A nanobody against a general stress protein from Fundicoccus ignavus

Let's begin with the surface our nanobody covers on its target, a general stress protein from Fundicoccus ignavus. A helical stretch presents hydrophobic side chains and runs into an acidic loop, while nearby strands add more hydrophobic surface.

Here is the target: MSEEKELTREAHVEKVRQLIKDSEIALLTTVTPDGLETRPMVTQEIEFDGDLWFFTLKDTAKVTEIQENPAVNVGYVHKSKSFVSIRGVAEVVEDTDKKEELWNKAYEAIFDVDANDPTLILLKVLVQSVEYWEAGSIVKSAFNIARKLLINDAETEFGTNATVELDV

And here is the starting binder: QVQLQESGGGLVQAGGSLRLSCAASGSIDSNQPMGWYRQAPGKQRELVAVIGAYSTNYADSVKGRFTISRDNAKNTVYLQMDSLRPEDTAVYYCNAYSADSPFPLYWGQGTQVTVSS

Predicted complex (target, then binder):
């Protein structure tokens, strides 16, 4: 049971990783007092089994929104007409080493800063749940990623690593 | 509501020069980061050059041969292409980036550059 679920889950994760890697646009949705807001973003990295990374500027509405309510969705539309919907938790990350790791020299001109500028920040999305639809399939696939959170200064694990097939 | 229009493409012999223009209209900041991409037949679109308020960046394949510049009074970005090679043949696209991410938000229609040997 667990061995087969792990292999199937790993296959699903790798498939989603490839869909995201090939997608030009991430649609990041945040919660605001006025409802949900969505804007296009560029995914800098997807870690296997986990996290999405984005560059942005700290003095923007999306950063304030995430600091007030970290619940997010990230959507991808792949050119093959596959789709990905990701539920997760976003956080602002101040990590100079990570910024340097993900740095692209073109960003100096695009953001008008160097990699060490404190106005350039990372958003990290801790992926909790993934649903995706493959081109030519009448069913979607879904899986969850267990995340650990602090509750009352105690670490608690939420969610389970599970994979399901759902009707579309 | 931003529109980008490329011009200046054409046919040129190897070793020659062309200057591409990208006129921007609509609600665009005078220092908004802008760039040039190109796409050869059967290949992926690739970044050629980027210009921000204070700096520029070039793909290694064009460094030293291409120069990006802007005239903010005309809301126009230029790509001066010198020492052209047959492998520079492509459709060239101008873009403008989002203000707060490296997302290429707006695109022009493209202009064909053909370099004959």
């Amino acid at each position: 049971m667990s061995e087969e679920k792990e292999l199937t889950r790993e296959a699903h994760v790798e498939k989603v990783r490839q869909l995201i890697k090939d997608s030009e646009i991430a649609l990041l949705t945040t919660v605001t007092p006025d409802g949900l807001e969505t804007r296009p973003m560029v995914t800098q990295e997807i870690e296997f089994d986990g996290d999405l990374w984005f560059f942005t500027l700290k003095d923007t509405a999306k950063v304030t929104e995430i600091q007030e309510n970290p619940a997010v969705n990230v959507g991808y539309v792949h050119k093959s007409k596959s789709f990905v919907s990701i539920r997760g938790v976003a956080e602002v990350v101040e990590d100079t080493d990570k910024k340097e790791e993900l740095w692209n020299k073109a960003y100096e001109a695009i953001f008008d800063v160097d990699a060490n500028d404190p106005t350039l920040i990372l958003l990290k999305v801790l992926v909790q749940s993934v649903e995706y639809w493959e081109a030519g399939s009448i069913v979607k696939s879904a899986f969850n990623i267990a995340r650990k959170l602090l509750i009352n200064d105690a670490e608690t694990e939420f969610g389970t690593n599970a994979t399901v097939e759902l009707d579309v | 509501q931003v529109q980008l229009q490329e011009s200046g493409g054409g046919l040129v012999q190897a070793g020659g020069s062309l200057r591409l223009s990208c006129a921007a209209s609509g609600s665009i900041d005078s220092n908004q980061p802008m760039g040039w991409y190109r796409q050869a037949p059967g290949k992926q679109r690739e970044l050629v050059a980027v210009i921000g308020a204070y700096s520029t960046n070039y793909a290694d394949s064009v460094k030293g041969r291409f120069t990006i510049s802007r005239d903010n009074a005309k809301n126009t970005v230029y790509l001066q292409m010198d020492s052209l090679r047959p492998e520079d043949t492509a459709v060239y696209y101008c873009n403008a980036y989002s203000a707060d991410s490296p997302f290429p938000l707006y695109w022009g229609q493209g202009t064909q550059v053909t370099v004959s040997s």

All the structures and binding outcomes we discuss come from computation rather than measurement. Numbering is sequential along each chain, with no antibody scheme.

At the start, the binder's P33 in CDR1 and Y97 in CDR3 rest on target I110. CDR2 lies along the helix and acidic loop, and CDR3 reaches across to the strands. Each design edits the running best, initially this sequence.

With Y97N in place, the binder is predicted to underperform the running best by a wide margin. Tyrosine lies against target I110, and asparagine is probably too small and polar to cover that side chain. The variant has no reliable pose, so its contacts are unknown.

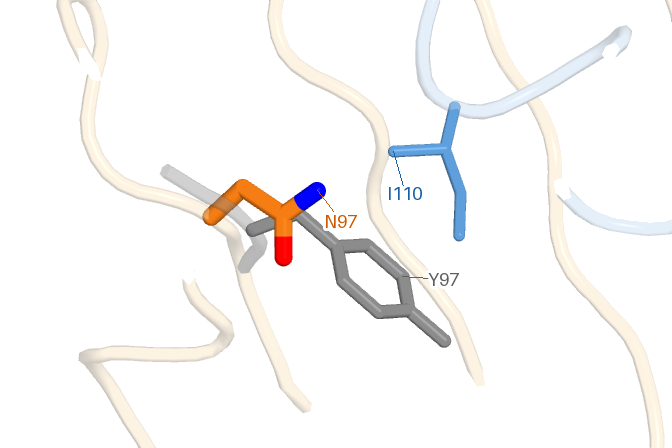
Y97N overlaid on the earlier pose beside target I110, with the old side chain gray, the new one orange and target residues blue. In every panel, a dashed line is a polar contact in that particular model; the description keeps to bonds found in a majority of the models.

The A99S and D100L variant's predicted grip is far looser than before. Binder A99 only grazes target L57, but D100 makes a backbone hydrogen bond to T56, touches L57 and T60, and forms a salt bridge with K62. Leucine cannot pair with lysine, which may matter, though we have two edits and no dependable pose.

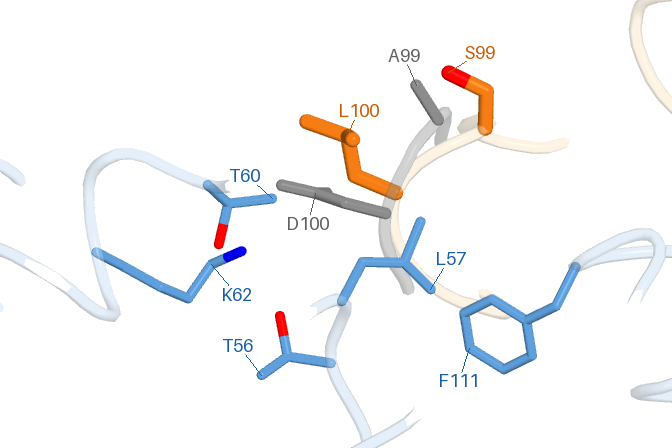
D100L and A99S with target T56, L57, T60 and K62.

For G52D with S101D, the prediction is strongly unfavorable. Binder G52 brushes target A109, and S101 lightly touches P40, F55, I110 and F111. The variant cannot be placed with confidence. Either aspartate might be costly, since a charge gives up water to enter such nonpolar surroundings.

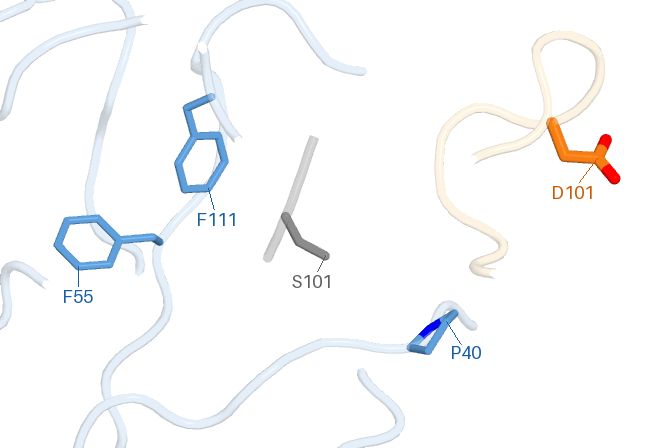
S101D overlaid on the earlier pose, with target P40, F55 and F111.

With Y54R and N57H, the binder is predicted to outbind the running best, and we carry both forward. Like the tyrosine, binder R54 lies against target D112, but it adds a salt bridge. H57 keeps asparagine's contacts with target K105 and A106. The charge pair is a plausible explanation, although neither edit is tested alone.

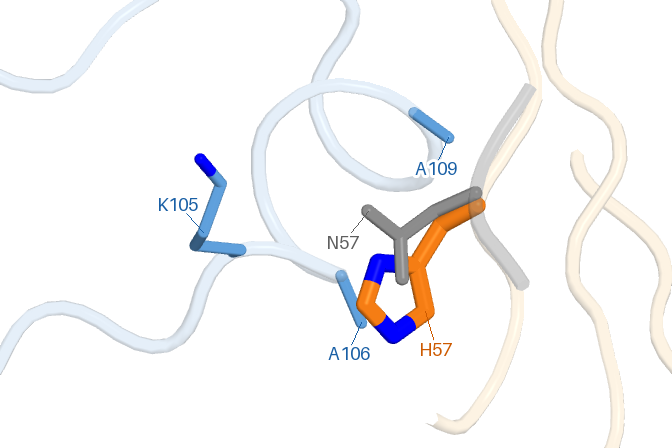
N57H with target K105, A106 and A109.

The G52E variant's computed hold is much weaker than before. Glycine sits just within reach of target A109, and with glutamate no trustworthy pose emerges. A long acidic side chain may crowd the helix or be repelled by target E108 and D112.

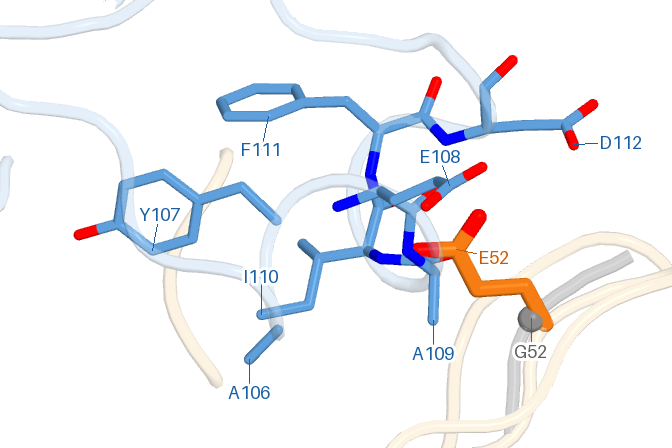
G52E overlaid on the earlier pose, with target A106 through D112.

P33T with D100N is modelled as strongly unfavorable. Threonine still meets target I110, as proline does. Binder N100 keeps target L57 but loses T56, T60 and the K62 salt bridge, while binder P102 comes away from I110. The missing charge is a suspect again, but replacing proline could also reshape CDR1.

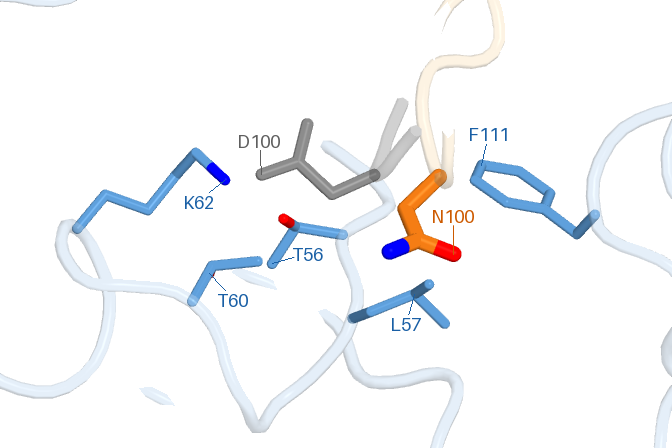
D100N with target T56, L57, T60 and K62.

With S55R and H57Y in place, we expect the binder to outbind the running best, so both stay. Serine scarcely reaches target E108 and A109, whereas R55 lies along both, extends to D112 and V113, and forms a salt bridge with D112. Binder Y57 keeps target K105 and A106. Arginine's length and charge seem suited to this acidic patch, though the tyrosine may contribute too.

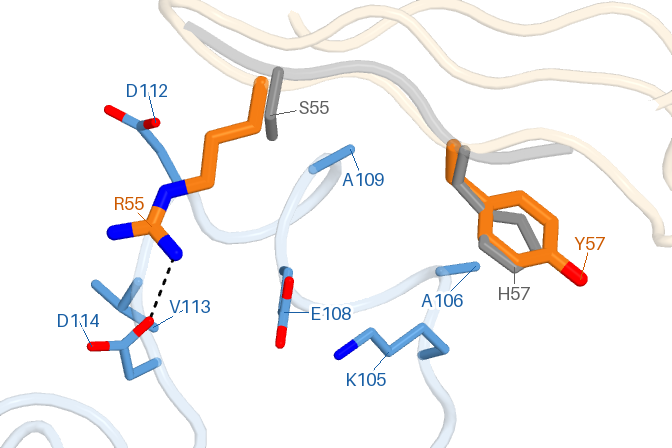
S55R and H57Y with target K105, A106, E108, A109, D112 and V113.

The R55D variant's predicted grip is looser than before. Aspartate still touches target A109, but it gives up the salt bridge and puts negative charge near E108 and D112. Because this edit comes alone, we can tie the loss to position 55, probably through repulsion and shorter reach.

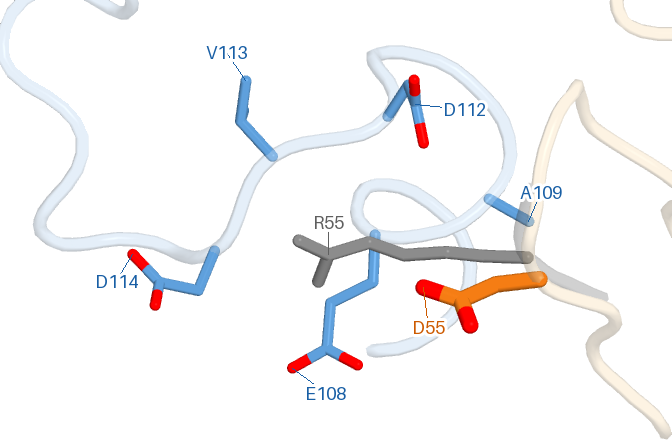
R55D with target E108, A109, D112 and V113.

For R54N with D100Y, the computed effect is unfavorable. Binder N54 stays against target D112, trading the salt bridge for a hydrogen bond. Y100 rests on target T60 but loses T56, L57 and K62. Two charge pairs disappear together, and we cannot divide the cost between them.

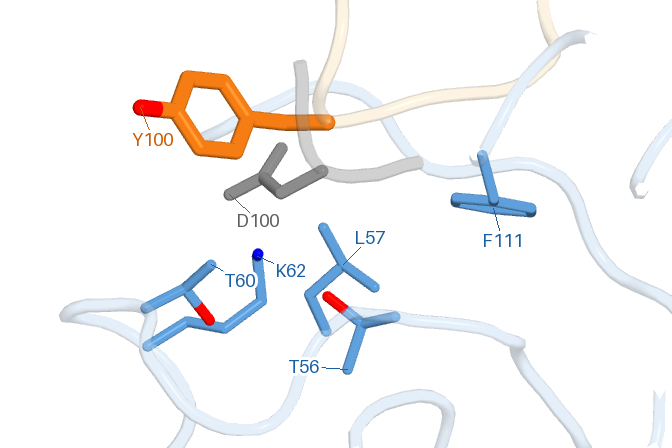
D100Y with target T56, L57, T60 and K62.

With G52A in place, the binder is predicted to roughly match the running best, so we keep glycine. Where glycine skims target A109, alanine touches D112. Binder R55 gains a backbone hydrogen bond to D112, while binder K63 approaches the like charge of target K105. There seems to be room for a methyl group, but no net benefit.

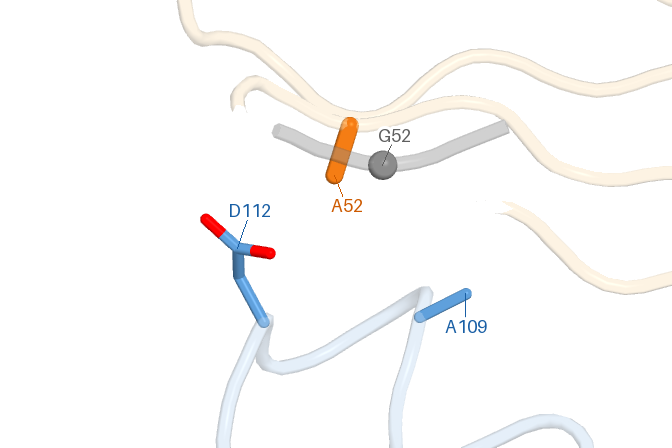
G52A with target A109 and D112.

The P33L variant's modelled grip is far looser than before. Proline sits against target I110, and the leucine variant finds no convincing pose. Leucine is hydrophobic too, so I suspect proline's compact shape or its restraint on the backbone matters here.

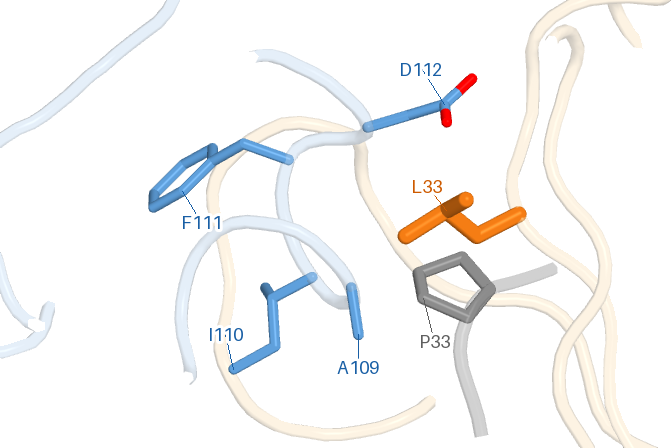
P33L with target A109, I110, F111 and D112.

P102R is favorable in the prediction and joins the running best. Proline contacts target V42, Y107, I110 and F111. Arginine keeps the last two and donates a hydrogen bond to the I110 backbone, which may suit the end of a helix, where carbonyls often lack partners.

Other binder residues adjust as well. R55 gains a hydrogen bond to the backbone of target D112, and S101 to that of P40. D100 leaves target T56, L57 and T60 and adds a backbone hydrogen bond to K62. The benefit may therefore come from the whole rearrangement.

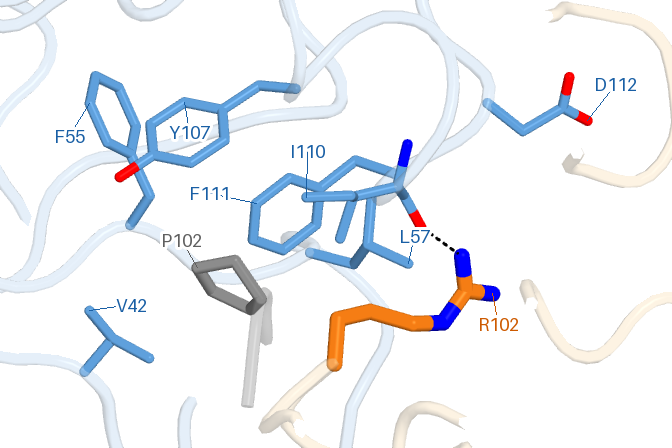
P102R with target V42, Y107, I110 and F111.

With F103N, the binder is predicted to fall far short of the running best. Phenylalanine covers target I25, P40, M41 and V42. Asparagine still lies against P40 and M41 and hydrogen-bonds to the backbones of P40 and V42. Apparently those new bonds cannot repay the loss of a ring covering a hydrophobic patch. Binder D100 also loses its backbone bond to target K62.

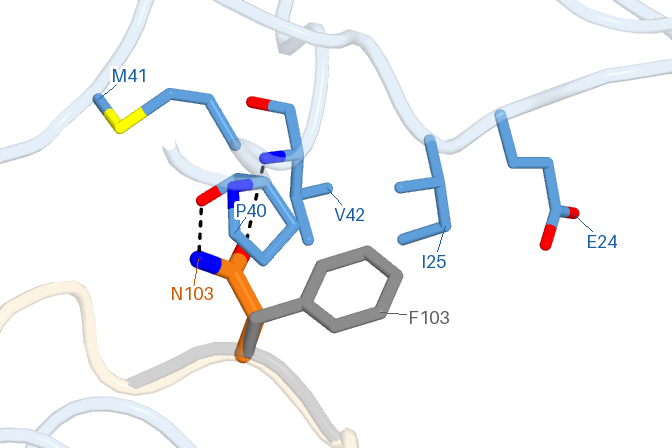
F103N with target I25, P40, M41 and V42.

The Y57G and S101N variant's computed hold is much looser than before. Glycine gives up target K105 and A106 and only grazes A109, although binder V50 picks up A106. N101 exchanges serine's bond to target P40 for one to K62, and touches R39 and M41. Meanwhile, binder D100 loses both its hydrogen bond and its salt bridge to K62. The missing ring, competition for that lysine, or both could be responsible.

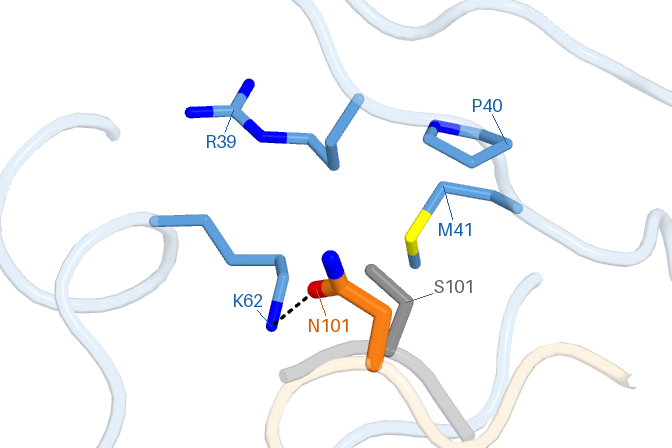
S101N with target R39, P40, M41 and K62.

R54Y with R55N is predicted to have little effect, so the arginines stay. In the running best, both form salt bridges with target D112, and R55 also pairs with D114. The variant loses these, but Y54 and N55 hydrogen-bond to D112, N55 also bonds to the backbone of target E108, and binder A53 adds a backbone bond to D112. Neutral hydrogen bonds may thus stand in for the charge pairs.

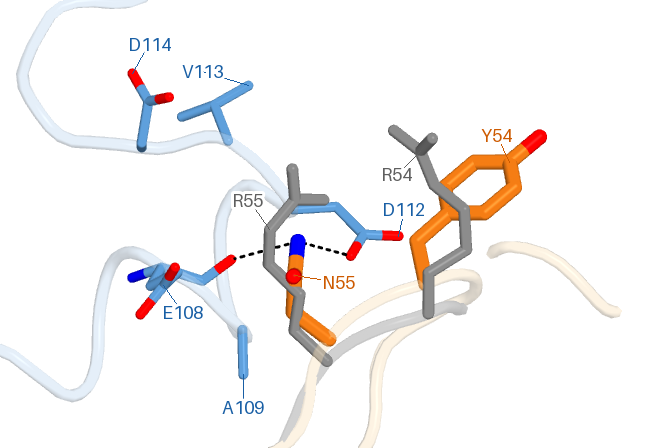
R54Y and R55N with target E108, A109, D112, V113 and D114.

The best design overall carries Y54R, S55R, N57Y (by way of histidine) and P102R. It is predicted to bind far better than the start, with a confidently modelled interface.

Here is its sequence: QVQLQESGGGLVQAGGSLRLSCAASGSIDSNQPMGWYRQAPGKQRELVAVIGARRTYYADSVKGRFTISRDNAKNTVYLQMDSLRPEDTAVYYCNAYSADSRFPLYWGQGTQVTVSS

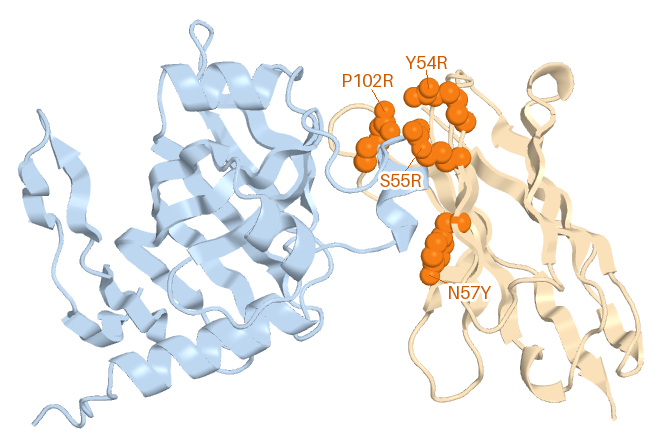
The whole final complex, with the target pale blue, the binder pale orange and side chains that differ from the start as orange spheres.

So what does this target want? On its hydrophobic surfaces, the predictions favor keeping binder P33 and the aromatic Y97 against target I110, and the F103 ring over target I25 and P40 through V42. They favor arginine at binder 102, combining nonpolar contact with a bond to the helix backbone. Aspartate at 100 facing target K62, serine at 101 and a ring at 57 also look preferred, though that evidence comes from paired edits.

Around target D112, the predictions favor arginines at binder 54 and 55, with a hydrogen-bonding tyrosine and asparagine pair doing about as well, and glycine or alanine at 52. They argue against acidic side chains at 52 or 55, leucine at 33, and trading the rings at 97 or 103 for a small polar residue like asparagine.